Interviewer: The target is a DUF1573 domain-containing protein from Bacteroidales.

Target sequence: MPMQAARKLTKISFDKLTYDFGTIYEKDGNATCTFRFVNEGKTPLVILRAQASCGCTVPSYPEYPIAPGDTAEMKVEYRTRHRPGEFSKYIFVYSNTKPDRTTLQIKGVVIPDNGGNSTKPSTRNYRSGELRTRTVSE

Starting binder sequence: GESSSEIEEKLTRRMRNMVKEYFRRLKKYRSIKILRAFFDEFFDFFDQQYEENGLSEEQFDRLFPIMIDFMIEAVEIWLELAS

Backbone model:
């Protein structure tokens, strides 16, 4: 296969690839973290898409190209409501870079806000981590 | 019905045509919003075709990198018109 050396690609570098929330509490609401990144190349950097493995995980990122040498932030929100226990979720970041995909991870443990009582264990329809195979890989 | 190869060639051709239309729009009015709309339209097109054509995992693996290459091409077009 011919090399793609003629493309106007740049280089993205994240301050970290994994963020550990540690222990967080459902009663405190959604949790957020920030992945800082730098355009280390010589052409403007564009985030094509950030795709999370779960609707519980919501990335946000700059709409405009990032100039060479500039820093930017990807903010990630984890929705804790009705999601007690340990979690590990992935964000796939696509950009005009080589490689074109960077995989970020968030993890932690959610302590539930269980103020109610129940005399009967609920039969839980387990659907956490619903994935669409055509656009997101785990 | 259509063969796997015919479907993939057809989809690739349609993606190429989307890039041509995007270029036409940018030549009239360069805006980051046009680039972002193209990304949304492109992902939506791919998702719709994947579902409608019942693409296999192997077809997906062949087509997805092609889709990413088209999106990177769109970035390069946008950057060139900025200069």

Designer: All structures and binding changes here are computed predictions, not laboratory measurements.

Interviewer: What does I32F/I68M do to the starting binder?

Designer: It is predicted to strengthen binding and becomes the baseline. In the binder's second helix, I32 lies against target E63 and Y64, and the broader F32 ring also reaches V46 and P65. In the third helix, M68 keeps the isoleucine's contacts with target Y94 and D100. Binder I72 and E76 also engage target R7. Wider hydrophobic coverage may explain the gain, but neither mutation is tested alone.

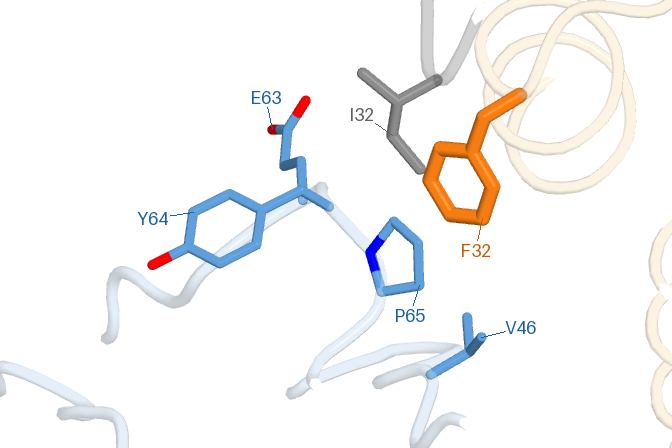
I32F beside target V46, E63, Y64 and P65, with the old side chain gray, the new one orange and target residues blue. In every panel, a dashed line is a polar contact in that particular model; the text follows the consensus of the predictions, so the two can differ.

Interviewer: How about D47F/E57Q?

Designer: No real change is predicted, so the baseline stays. In helix two, binder position 47 trades a salt bridge with target R49 for packing against Q51. Binder D44 picks up a bridge to R49, which may compensate. Position 57, in helix three, has no lasting target contact as either residue.

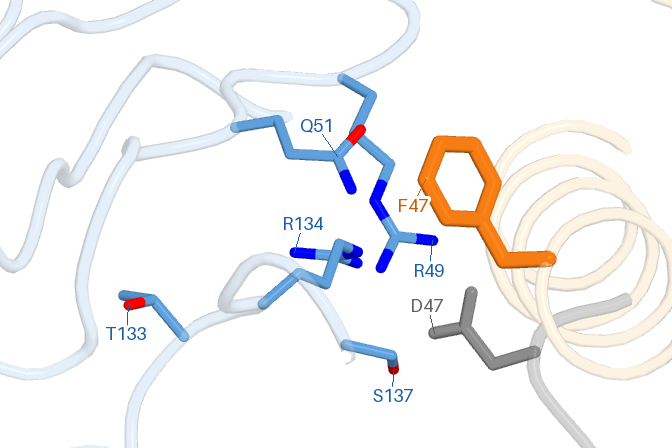
D47F with target R49, Q51 and R134.

Interviewer: And I72V, in the third helix?

Designer: That is expected to hurt, and it is dropped. Binder I72 rests on target R7 and L9, whereas valine, one carbon smaller, keeps only L9. Binder E76 also stops packing against R7. The site seems to need a longer side chain.

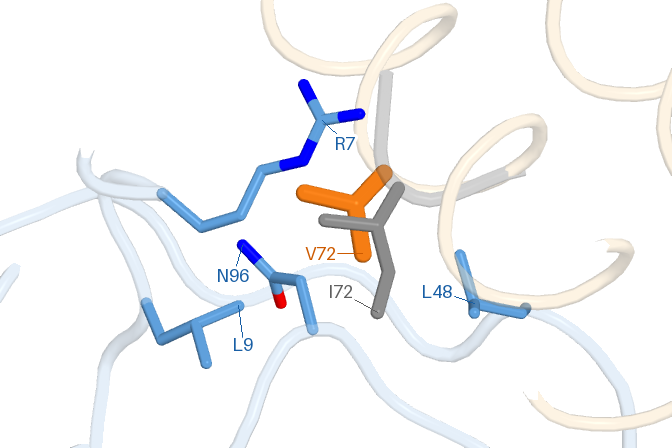
I72V among target R7, L9, L48 and N96.

Interviewer: What happens with the charge reversal E57K?

Designer: It is predicted to be harmless, with no benefit to carry forward. Neither glutamate nor lysine here holds a steady contact with the target, so the charge probably has little to act on.

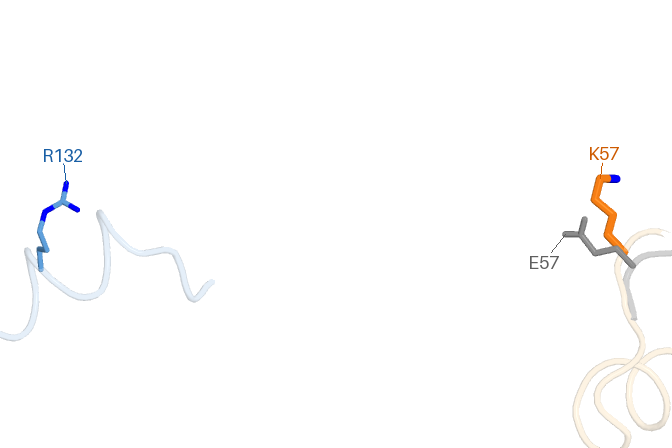
E57K with target R132.

Interviewer: What about E57F/M68A?

Designer: A large predicted loss, so the baseline stands. Binder F57 still finds no regular partner. Alanine at 68 gives up methionine's packing on target Y94 and only grazes D100. Since other substitutions at 57 make little difference, the lost packing is the likelier cause, though it isn't isolated.

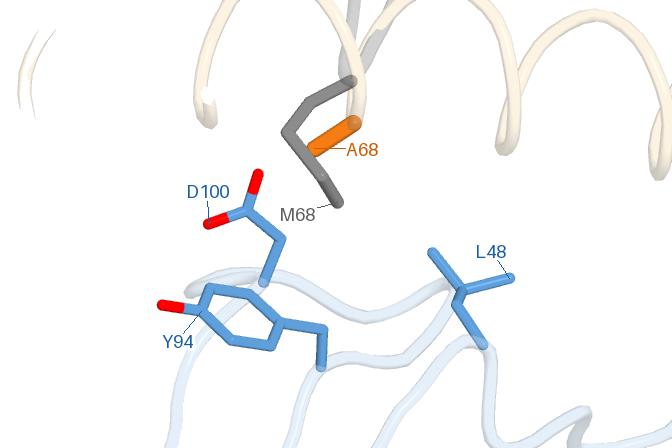
M68A with target L48, Y94 and D100.

Interviewer: Does D61Q matter?

Designer: Predicted binding is about the same, and it isn't kept. This third-helix position makes no persistent contact with the target, whether charged or neutral. Binder I72 gains a contact with target N96, to no evident benefit.

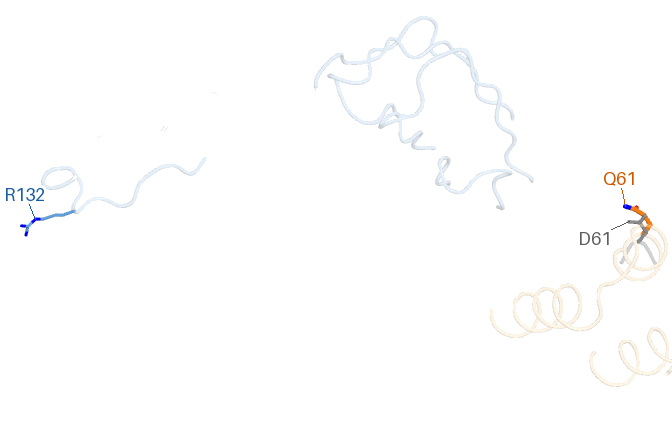
D61Q with target R132.

Interviewer: How does F39M/F60N/V75S fare?

Designer: It is predicted to destabilize the complex severely and is discarded. In the baseline, binder F39 in helix two covers target V46 and L48, V75 in helix three meets V46 and N96, and F60 has no steady partner. The variant can't be placed confidently, so its contacts are unknown. Losing a ring and adding a polar serine around the same hydrophobic patch could be responsible, as could disturbing the binder's fold.

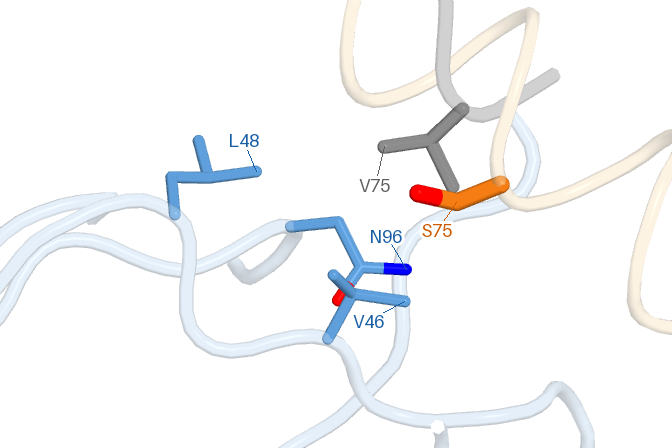
V75S laid onto the earlier design's pose, with target V46, L48 and N96.

Interviewer: What comes of E73S/E76D?

Designer: The pair is expected to help and becomes the baseline. Both sit in helix three, facing the target's N-terminal segment. Binder E73 only brushes target R7, and serine brushes M3 too. D76 retains glutamate's packing and salt bridge with R7 and its hydrogen bond to the K8 backbone. Binder D69 now also bridges to R7, and L79 meets K8. Shorter side chains may let that segment settle closer, but their separate contributions are unknown.

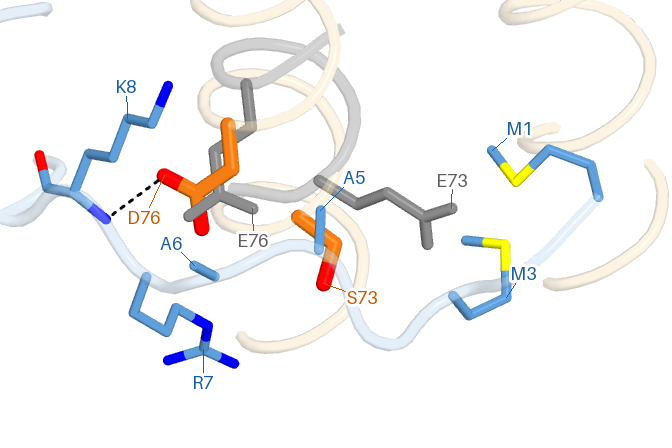
E73S/E76D with target M3, R7 and K8.

Interviewer: What does F43L do in helix two?

Designer: It is predicted to be neutral, so F43 stays. Both side chains lie against target R49. Arginine has a nonpolar stem, and leucine apparently covers it about as well as a ring does.

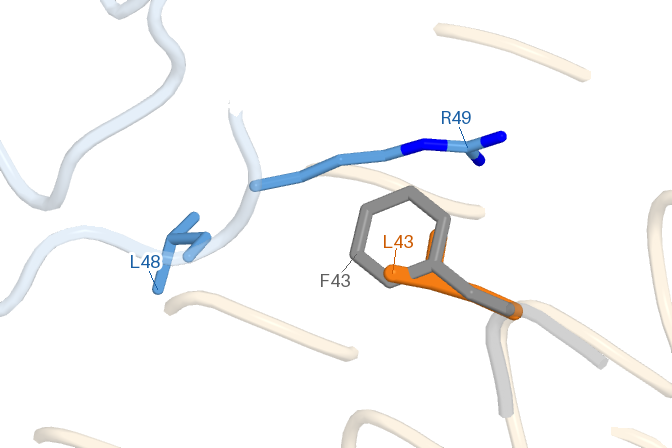
F43L with target L48 and R49.

Interviewer: And V19Y/R36M?

Designer: Little net change is predicted, and neither is adopted. In helix one, binder position 19 switches from target M3 to P2. In helix two, M36 still packs on target E63 but cannot make arginine's hydrogen bonds to the I47 and E63 backbone. The binder shifts: its D76 loses the bridge to target R7, while its D40 bridges to R49 and its F43 reaches Y94. Gains and losses may cancel.

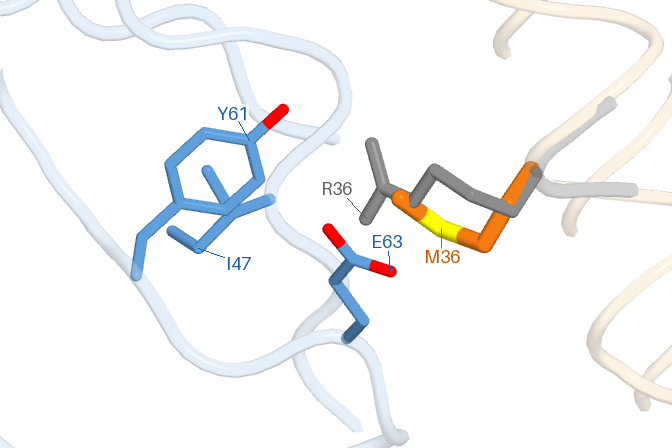
R36M with target I47, Y61 and E63, the old binder laid onto the new pose.

Interviewer: What is the prediction for F32M/I72R?

Designer: It is predicted to weaken binding sharply, leaving the baseline in place. Binder M32 touches target E63, Y64 and P65 but misses V46, which phenylalanine covers. R72 forms a salt bridge with target D100 in place of isoleucine's packing on R7 and D100. It also puts a positive charge near R7. Either mutation could be costly, and the new bridge doesn't rescue the pair.

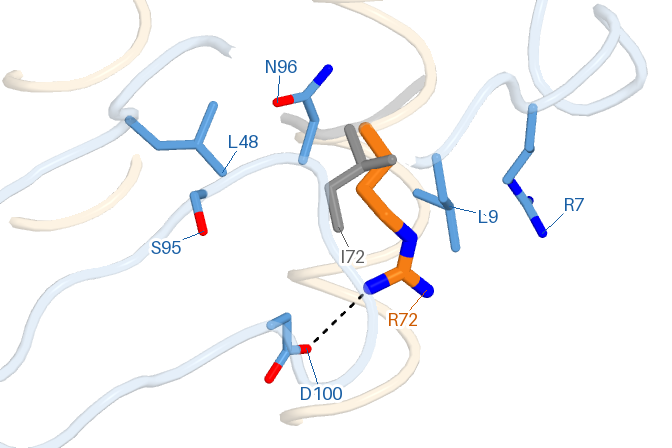
I72R with target R7, L9, N96 and D100.

Interviewer: How about R36Q/E80A?

Designer: This design is predicted to be harmful and is set aside. Binder Q36 packs on and hydrogen-bonds to target E63, but arginine's bond to the I47 backbone is gone. Near the end of helix three, position 80 goes from skimming target A5 and K8 to skimming only A5. Binder D76 also loses its bridge to R7. Yet the R36M design loses both that bond and that bridge without a net cost, so contacts don't fully explain this.

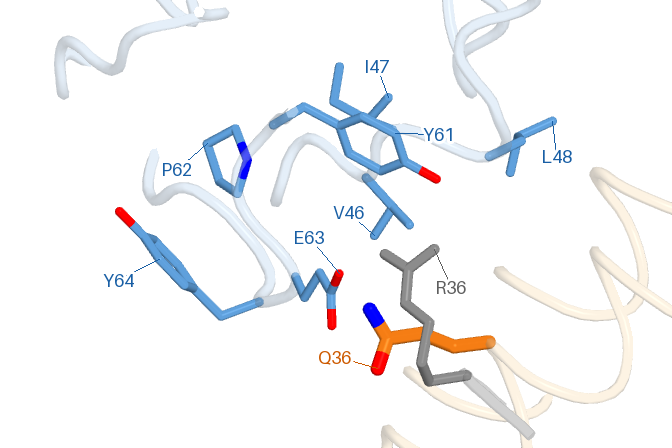
R36Q with target I47, L48 and E63.

Interviewer: What if binder position 79 turns polar, with L79Q?

Designer: That is predicted to be harmless but no better, so leucine remains. Glutamine lies against the same target residues, K8 and P44. This spot near the helix end is perhaps exposed enough to accept an amide.

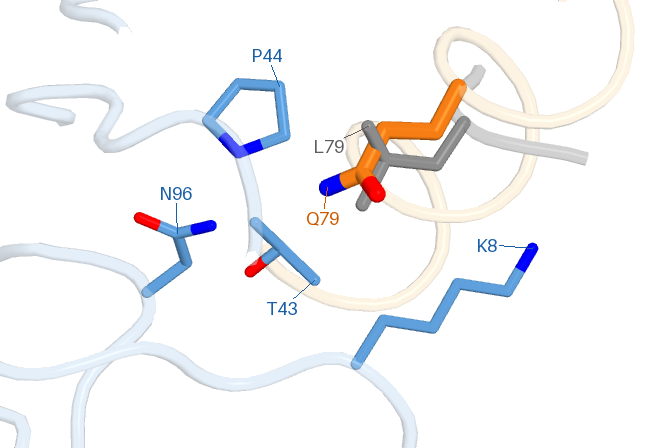
L79Q with target K8, T43, P44 and N96.

Interviewer: And next door, E80I?

Designer: It is expected neither to help nor to hurt, and isn't retained. Binder E80 has only glancing contact with target A5 and K8, and isoleucine makes no steady contact, so there seems to be little at stake.

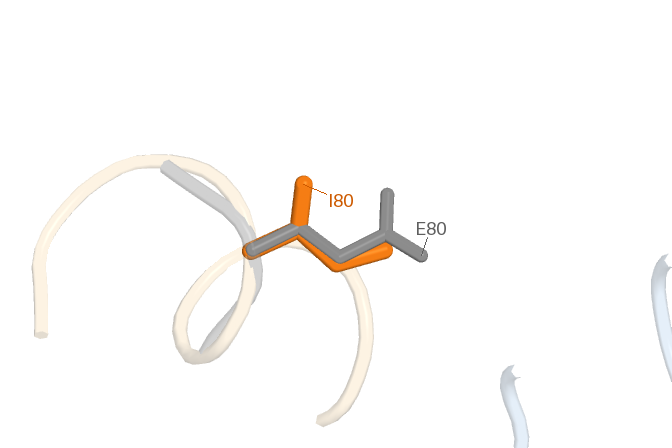
E80I with the old binder laid onto the new pose and no target residue close enough to draw.

Interviewer: What does I72L do?

Designer: It is predicted to stabilize the complex and becomes the baseline. Binder I72 packs on target R7 and D100, while leucine keeps R7 and meets N96 instead. The two are the same size, but leucine branches farther from the backbone, which may fit this site better. It also generally favors helices.

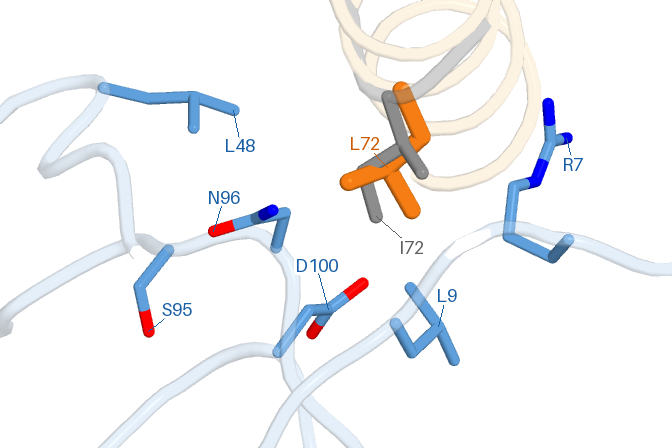
I72L with target R7, L9, N96 and D100.

Interviewer: What about F39I/D47F/E52R?

Designer: A predicted gain, and all three are carried forward. Binder I39 keeps target L48 but lets go of V46. F47 again swaps the R49 salt bridge for packing on Q51, and position 52 stays out of steady contact. Along the same helix, binder D40 gains a backbone hydrogen bond with target R49, and F43 reaches Y94. Against that, D40 comes near the like-charged target E63, and binder R36 loses its bond to that residue's backbone. The smaller residue at 39 may let the helix reseat, but no mutation can be credited individually.

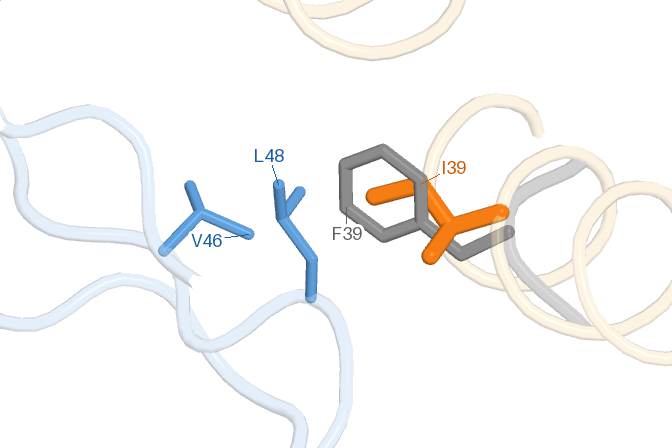
F39I with target V46 and L48, the old binder laid onto the new pose.

Interviewer: And F32N?

Designer: It is expected to hurt badly and is not kept. Binder F32 spans target V46, E63, Y64 and P65, whereas the asparagine variant has no reliable placement on the target. A small polar amide probably cannot replace the ring on this largely nonpolar surface.

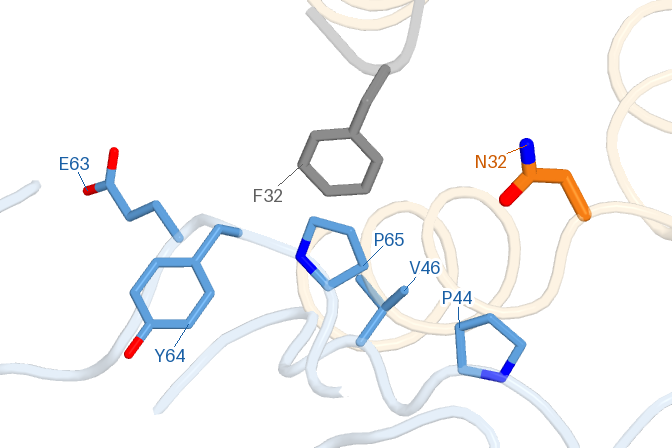
F32N laid onto the earlier design's pose, with target V46, E63, Y64 and P65.

Interviewer: Which design is best overall?

Designer: The one with I32F/F39I/D47F/E52R/I68M/L72 in place of I72, plus E73S/E76D. It is predicted to bind far more strongly than the starting binder, with a confidently modelled interface.

Final sequence: GESSSEIEEKLTRRMRNMVKEYFRRLKKYRSFKILRAFIDEFFDFFFQQYERNGLSEEQFDRLFPIMMDFMLSAVDIWLELAS

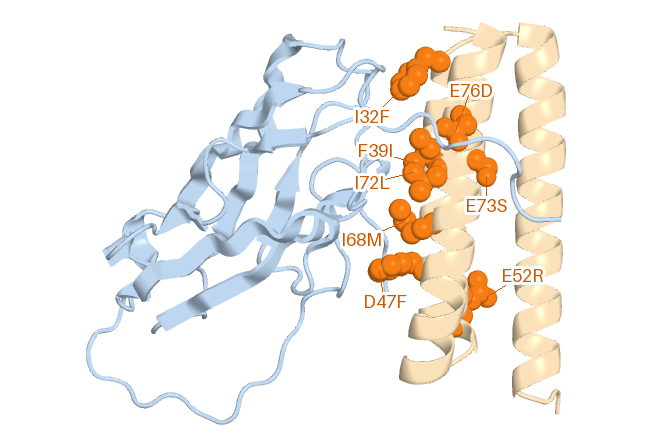
The final complex, with the target pale blue, the binder pale orange and side chains that differ from the start as orange spheres.

Interviewer: So what does this target want from a binder?

Designer: The predictions favor hydrophobic packing from the second and third helices. The clearest preferences are phenylalanine at binder position 32, over target V46, Y64 and P65, and leucine at 72, against R7 and N96. Less directly, they support nonpolar side chains at binder 39 against target L48, at 68 against Y94, and at 75 against N96.

Around that packing, the best model pairs the target's arginines with aspartates: binder D69 and D76 with R7, D44 with R49, and D40 with R134. Binder R36 hydrogen-bonds to the target's strand backbone, though it isn't always needed. Binder positions 57, 61 and 80 seem to offer little, while 43 accepts leucine and 79 glutamine.

The predictions argue against a small polar residue at 32 or a shorter one at 72. With less certainty, since these come in combinations, they also disfavor alanine at 68, arginine at 72 and serine at 75.